Mutating a minibinder against an HU domain-containing protein

The target is an HU domain-containing protein.

Target sequence: MSDKKDLSIYIEAIKARFAMTDDENKATHKLSTKEVADAINELNPSCAASAQDVYDAMFEAGFVFRAPRGTSGLRFKWLLIEK

Starting binder: PSLAARRAIRELERLIREMEERPEDFWEILERFVETAKELLALRSPEVIARDPALRAAKTKVFFIEAIAGPGQQELINPKDVIRYAKELVKKLQ

Structure prediction before any mutation:
């Protein structure tokens, strides 16, 4: 099995400025896994992080992935609250 | 846009040119870029920003620059990539 990519430096940088929340009404940012991966890869193209790499890293770090209430449930987002 | 908003947008554009022209000062100039972008966004209420896709995208880009492209990332981040990202941010503020 290949090792998964280590994104901890980026995830810890996000944690330094944002806390997790499970309440979509308190979240200041709602980001898809792709949006996080795109930002990492746009700001550091050599990283080449996949969406799966980002999902695993954010989940391991304790961030919450939820669909907004009252939607079809097809729009899962990471819920972040600015410290 | 208000006079203050137009001035802030011009300052952001100026700072982008400085980042391109003065690579030795890149991280200092980027810090001022982030500060100016935050001031421009603060001219609007949080409700206005949340409902405007372009303003919300700009706020998100400021977040990623500040969180991921900071001075502690100097060996991982190429200034050219950050400058390109910053230009896209300014487009959202137009």

Every structure and binding outcome here is a computational prediction, and none has been measured.

In which direction does p.Ala67Ser push the binding of the starting design, our current lead?

Prediction: Steeply downward. Ala67, in the binder's fourth helix, lightly touches the target's Ala13, Ile14 and Arg17. With serine, the binder cannot be placed on the target with confidence. A plausible reason is that a hydroxyl gives up water beside these largely nonpolar side chains without finding a hydrogen-bond partner.

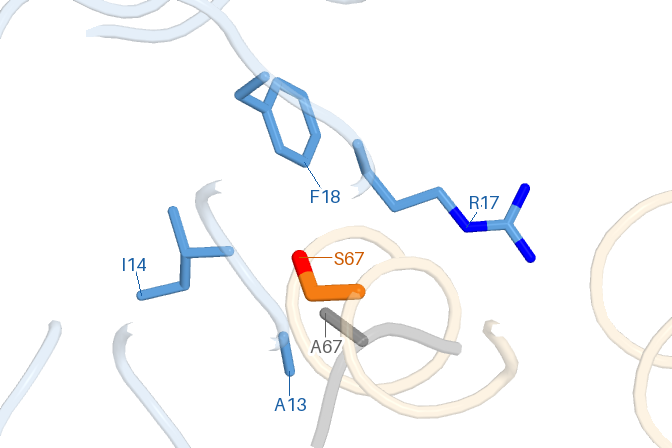
Binder mutation p.Ala67Ser, with the old side chain in gray, the new one in orange, and target Ala13, Ile14, Arg17 and Phe18 in blue. Only one of the repeated predictions is pictured each time, with dashes for its possible hydrogen bonds; only those that persist from model to model count as bonds in the text.

Might the p.Thr60Gln candidate be expected to bind more poorly?

Prediction: No; binding should be similar. Thr60, in helix 4, grazes target Leu31. The longer glutamine packs against it and hydrogen-bonds to target Glu35. Binder Ile68 also gains target Ala39, and binder Arg84 hydrogen-bonds to the backbone of target Glu42. These additions bring no evident advantage, so threonine stays.

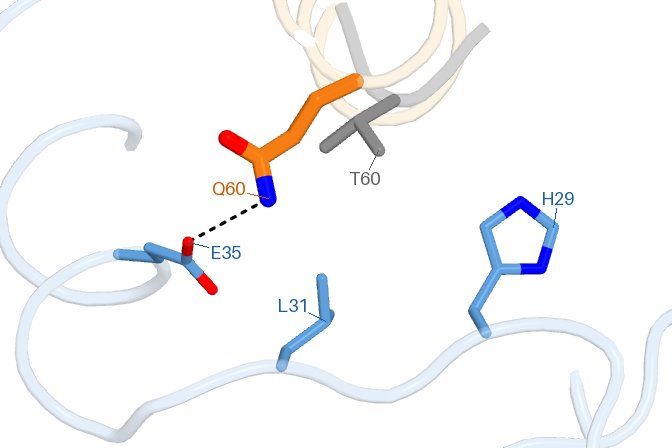
Binder mutation p.Thr60Gln beside target His29, Leu31 and Glu35.

Should p.Leu76Tyr/p.Tyr85Met bind worse than the current lead?

Prediction: Yes, far worse. The binder's loop residue Leu76 rests on target Ile9 and makes a backbone hydrogen bond to target Asn44, while Tyr85, in helix 5, lies against target Glu42 and Leu43. The candidate has no reliable bound arrangement. Crowding at 76 or loss of the ring at 85 could be responsible; we cannot separate them.

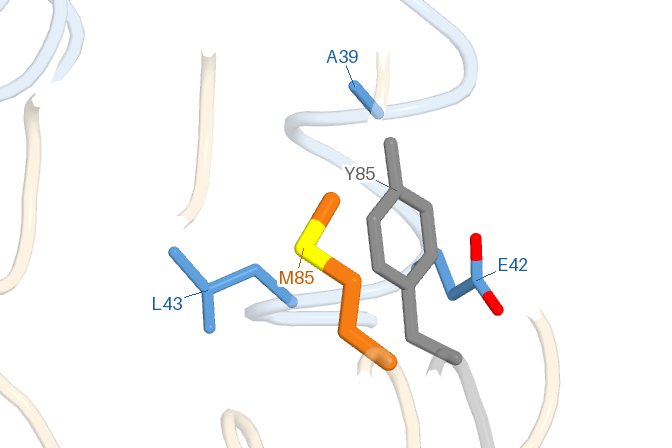
Binder mutation p.Tyr85Met beside target Ala39, Glu42 and Leu43.

Which way does p.Gln73Ile move binding?

Prediction: Downward. Gln73 sits in a binder loop against target Ile9, so a nonpolar replacement might seem suitable. Yet the modelled complex becomes uncertain. Isoleucine branches close to the backbone and may fit here less well than a longer, flexible side chain.

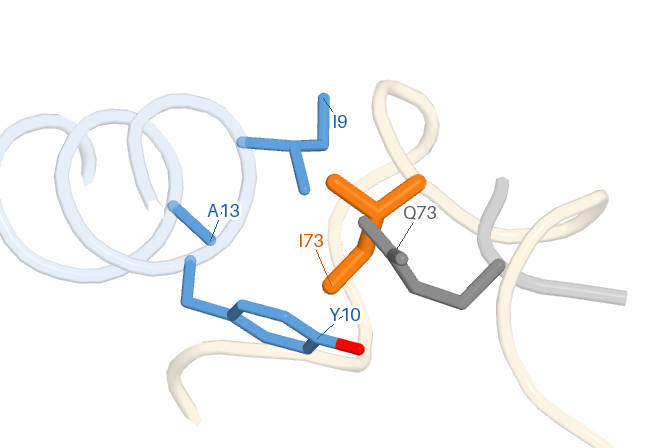
Binder mutation p.Gln73Ile beside target Ile9, Tyr10 and Ala13.

Would you expect poorer binding from p.Phe64Val?

Prediction: Yes, much poorer. Phe64 extends from helix 4 onto the target's Leu31, Val36 and Ala39, and with valine no convincing complex emerges. Valine is hydrophobic too, but probably too short to cover the patch that the ring fills.

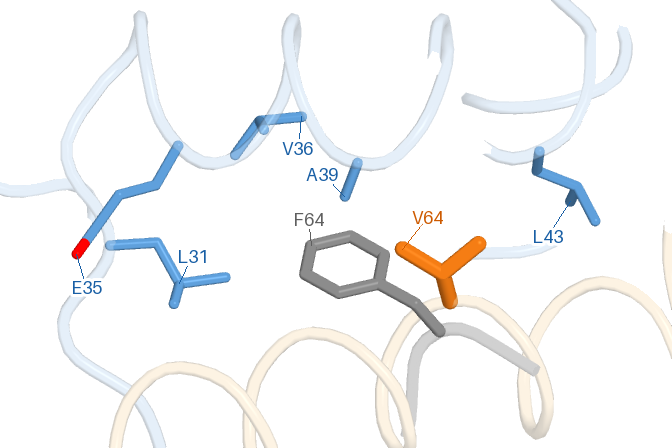
Binder mutation p.Phe64Val beside target Leu31, Glu35, Val36, Ala39 and Leu43.

Is p.Lys59Glu likely to bind worse than the current lead?

Prediction: Yes, by a wide margin. Lys59, in helix 4, only brushes target Thr28 and His29, yet glutamate leaves the binder's placement unresolved. Reversing the charge may matter, but such light contacts do not explain the size of the loss.

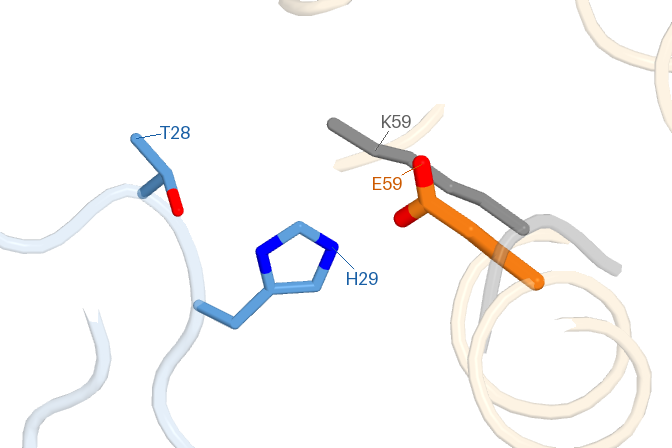
Binder mutation p.Lys59Glu beside target Thr28 and His29.

Where does p.Val82Tyr take binding?

Prediction: Sharply down. Val82, in helix 5, sits against target Leu43, and the tyrosine candidate cannot be positioned reliably. A large ring with a polar tip may not fit a space suited to compact valine. The starting design remains the current lead.

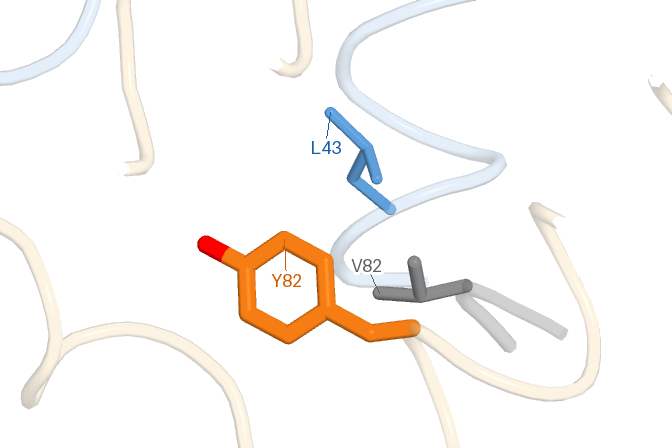
Binder mutation p.Val82Tyr beside target Leu43.

Might p.Lys61Arg weaken binding?

Prediction: No; it should bind better. Lys61, in helix 4, scarcely reaches target Glu42, whereas arginine forms a salt bridge with it. Binder Ile68 also picks up target Ile14. Both side chains are positive, so arginine's reach and broad guanidinium group probably make the difference. This candidate becomes the current lead.

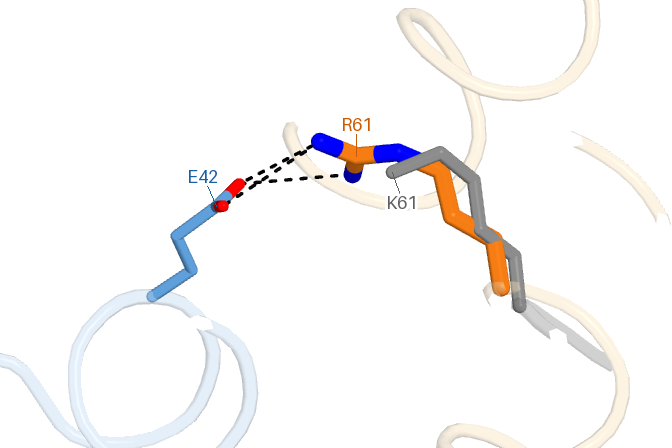
Binder mutation p.Lys61Arg beside target Glu42.

Should p.Ile68Phe/p.Gln73Met fall behind this lead?

Prediction: No, it should bind better. Ile68, in helix 4, contacts target Tyr10, Ile14, Ile40 and Leu43; phenylalanine keeps these and adds target Ala13 and Ala39. In the loop, Gln73 only skims target Ile9 and Ala13 in this lead, while methionine settles against target Ile9 and Tyr10. Target Ile14 gains contact with binder Phe63 and loses it with binder Ala67.

Fuller coverage of the target's hydrophobic helices is a likely explanation, though neither mutation can be credited alone. Both join Arg61 in the current lead.

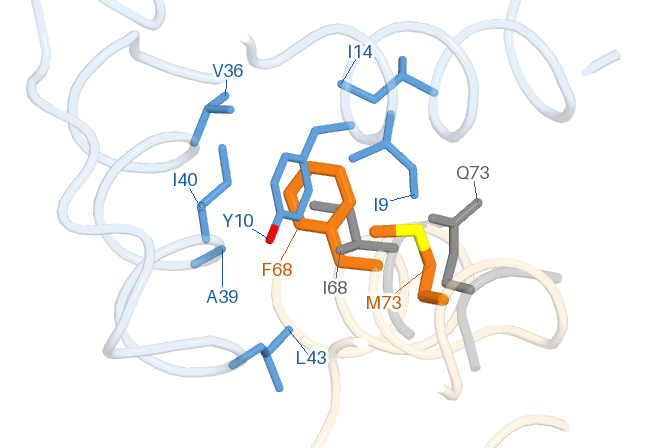
Binder mutations p.Ile68Phe/p.Gln73Met beside target Ile9, Tyr10, Ile14, Val36, Ala39, Ile40 and Leu43.

In which direction does p.Pro71Asp push binding?

Prediction: Neither; it stays about level. Neither proline nor aspartate makes a lasting contact with the target from this binder loop position, which may be why so different a side chain is tolerated. Proline is retained.

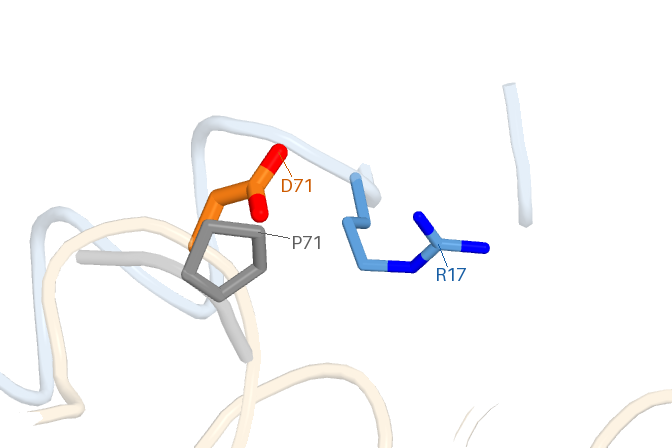
Binder mutation p.Pro71Asp, shown with target Arg17.

Could p.Ala67Trp make for a poorer binder?

Prediction: Yes, poorer binding is expected. Alanine just touches target Ala13 and Arg17, while tryptophan reaches from helix 4 to target Ile14, Phe18 and Leu31. However, the binder's Lys59, Phe63 and Tyr85 lose their packing on the target's His29, Ile14 and Ala39, respectively. The bulky ring seems to win its contacts by displacing others, and alanine stays.

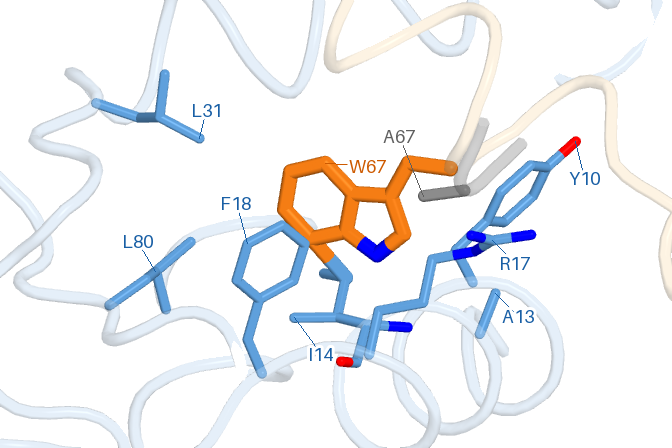
Binder mutation p.Ala67Trp among target residues including Ala13, Ile14, Arg17, Phe18 and Leu31.

Should p.Phe63Met bind worse than the current lead?

Prediction: No, it should bind better. Phe63, in helix 4, contacts target Ile14, Phe18, His29, Leu31 and Leu80. Of these, methionine keeps only Phe18, His29 and Leu31. Its flexible chain may fit with less strain, but the contacts alone do not explain the gain. Met63 is carried forward.

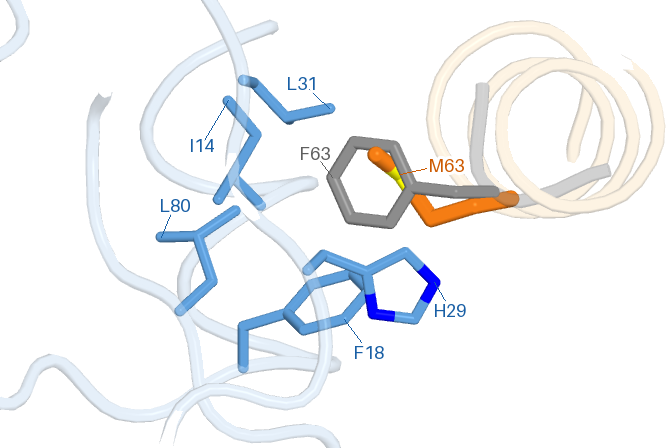
Binder mutation p.Phe63Met beside target Ile14, Phe18, His29, Leu31 and Leu80.

Which way does p.Gly72Ile/p.Arg84Trp shift binding?

Prediction: It stays roughly put. The binder's loop residue Gly72 hardly meets target Ile9, whereas isoleucine lies against target Ile9, Glu12 and Ala13. In helix 5, tryptophan packs against target Glu42, which Arg84 only grazed. Binder Lys38 and Arg56 gain salt bridges to target Glu82 and Glu35, respectively, though Arg56 also nears the like-charged target Lys77. More contact need not mean better predicted binding, and neither mutation is kept.

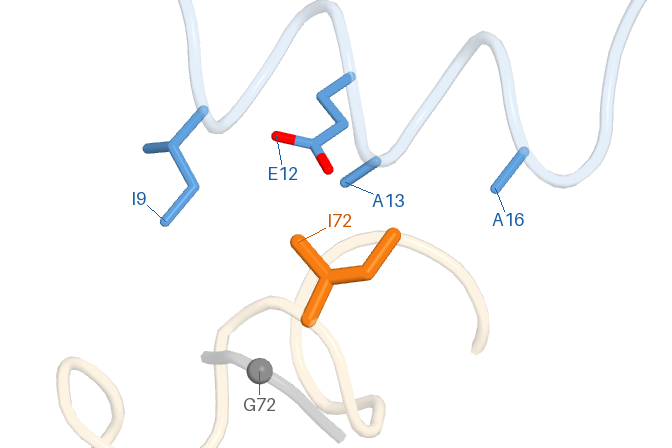
Binder mutation p.Gly72Ile beside target Ile9, Glu12, Ala13 and Ala16.

Might p.Tyr85Asp be expected to bind more poorly?

Prediction: Yes, far more poorly. From helix 5, Tyr85 covers target Ala39, Glu42 and Leu43. Aspartate keeps only the Leu43 packing and brings a negative charge close to Glu42. Binder Asp81 and Val82 lose target Leu43, and binder Phe64 loses target Glu35, although binder Arg84 gains a hydrogen bond to the target's Glu42 backbone. Repulsion and lost packing probably both contribute.

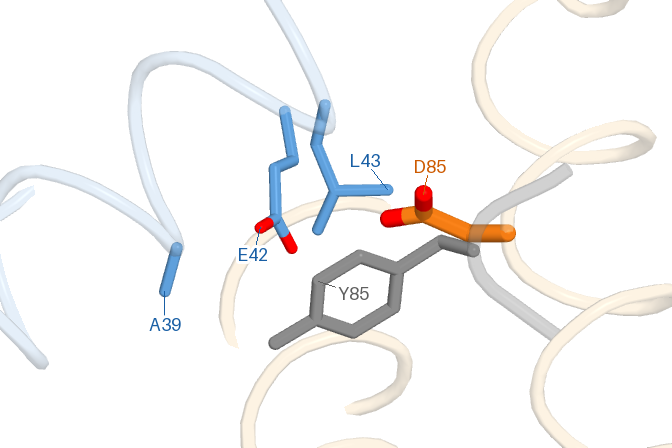
Binder mutation p.Tyr85Asp beside target Ala39, Glu42 and Leu43.

Would p.Asp81Arg bind worse than the current lead?

Prediction: No, about the same. Asp81, in helix 5, touches target Leu43 and Pro45, and arginine keeps only the latter. Binder Val82 also loses target Leu43. Meanwhile, binder Lys38 forms a salt bridge with target Glu82, and binder Arg56 pairs with target Glu35 and hydrogen-bonds to the backbone of target Lys30. Gains and losses may cancel, and aspartate stays.

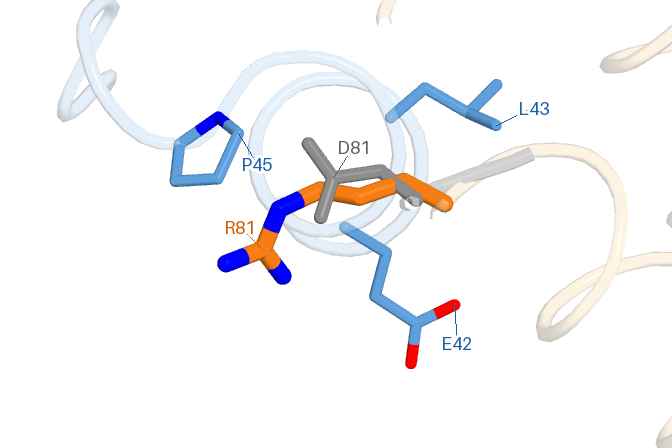
Binder mutation p.Asp81Arg beside target Glu42, Leu43 and Pro45.

In which direction does p.Lys59Phe/p.Phe64Gln send binding?

Prediction: Far downward. In the current lead, Lys59 hydrogen-bonds to the backbone of target Thr28 and rests on target His29, while Phe64 covers target Leu31, Glu35, Val36 and Ala39. With both helix 4 residues replaced, no dependable complex is found. Phenylalanine's side chain cannot donate that bond, and glutamine is a poor match for a mostly nonpolar patch. Either could contribute, consistent with the earlier losses at each position.

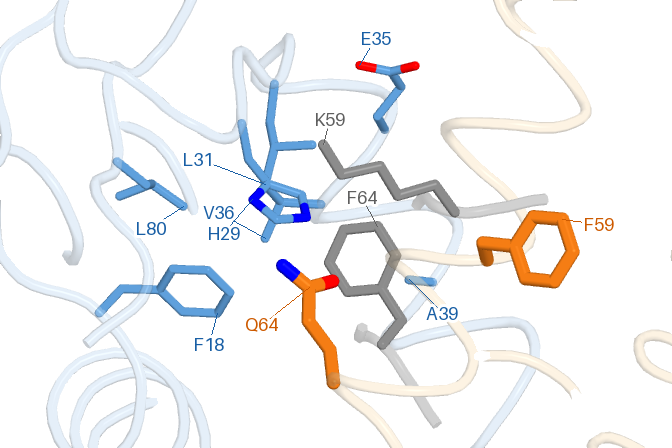
Binder mutations p.Lys59Phe/p.Phe64Gln laid onto the earlier design's pose, beside target Phe18, His29, Leu31, Glu35, Val36, Ala39 and Leu80.

The best design overall carries p.Lys61Arg/p.Phe63Met/p.Ile68Phe/p.Gln73Met. It is predicted to bind far better than the start, and its interface is modelled with confidence.

Final binder: PSLAARRAIRELERLIREMEERPEDFWEILERFVETAKELLALRSPEVIARDPALRAAKTRVMFIEAFAGPGMQELINPKDVIRYAKELVKKLQ

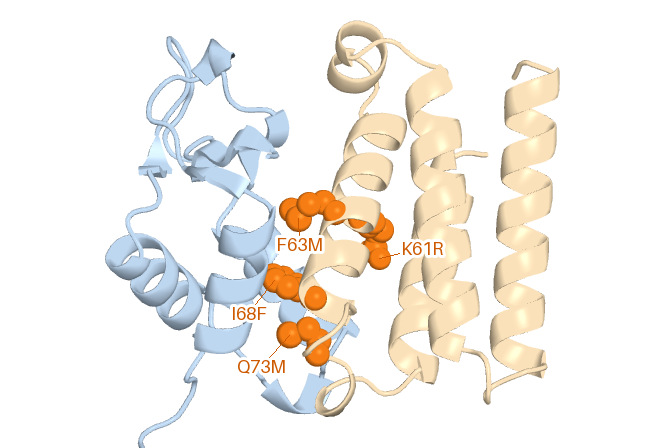
The final complex, with the target in pale blue, the binder in pale orange, and side chains that differ from the start as orange spheres.

What, then, does this target want from a binder? The predictions favor a well-fitted hydrophobic face on helix 4. Binder Phe64 lays a ring over target Leu31, Val36 and Ala39, binder Phe68 spans the target helices bearing Tyr10, Ile14, Ile40 and Leu43, and the binder's flexible Met63 meets target Phe18, His29 and Leu31. The binder's loop extends this face, with Met73 and Leu76 on target Ile9, though Met73 and Phe68 are supported only as a pair. In helix 5, compact Val82 and aromatic Tyr85 cover target Leu43.

Around that face, the predictions favor arginine at binder position 61, paired with target Glu42, and lysine at 59, reaching the backbone of target Thr28. Binder Glu66 also forms a modelled salt bridge with target Arg17, though no candidate tests it.

On the binder, the predictions argue against a polar or bulky replacement for Ala67, a small side chain at 64, isoleucine at 73, a large ring at 82, and negative charge at 59 or 85. The mutations tried at 60, 71, 72, 81 and 84 make little computed difference, even when they add contacts. What the predictions favor is the size, shape and charge that suit each site.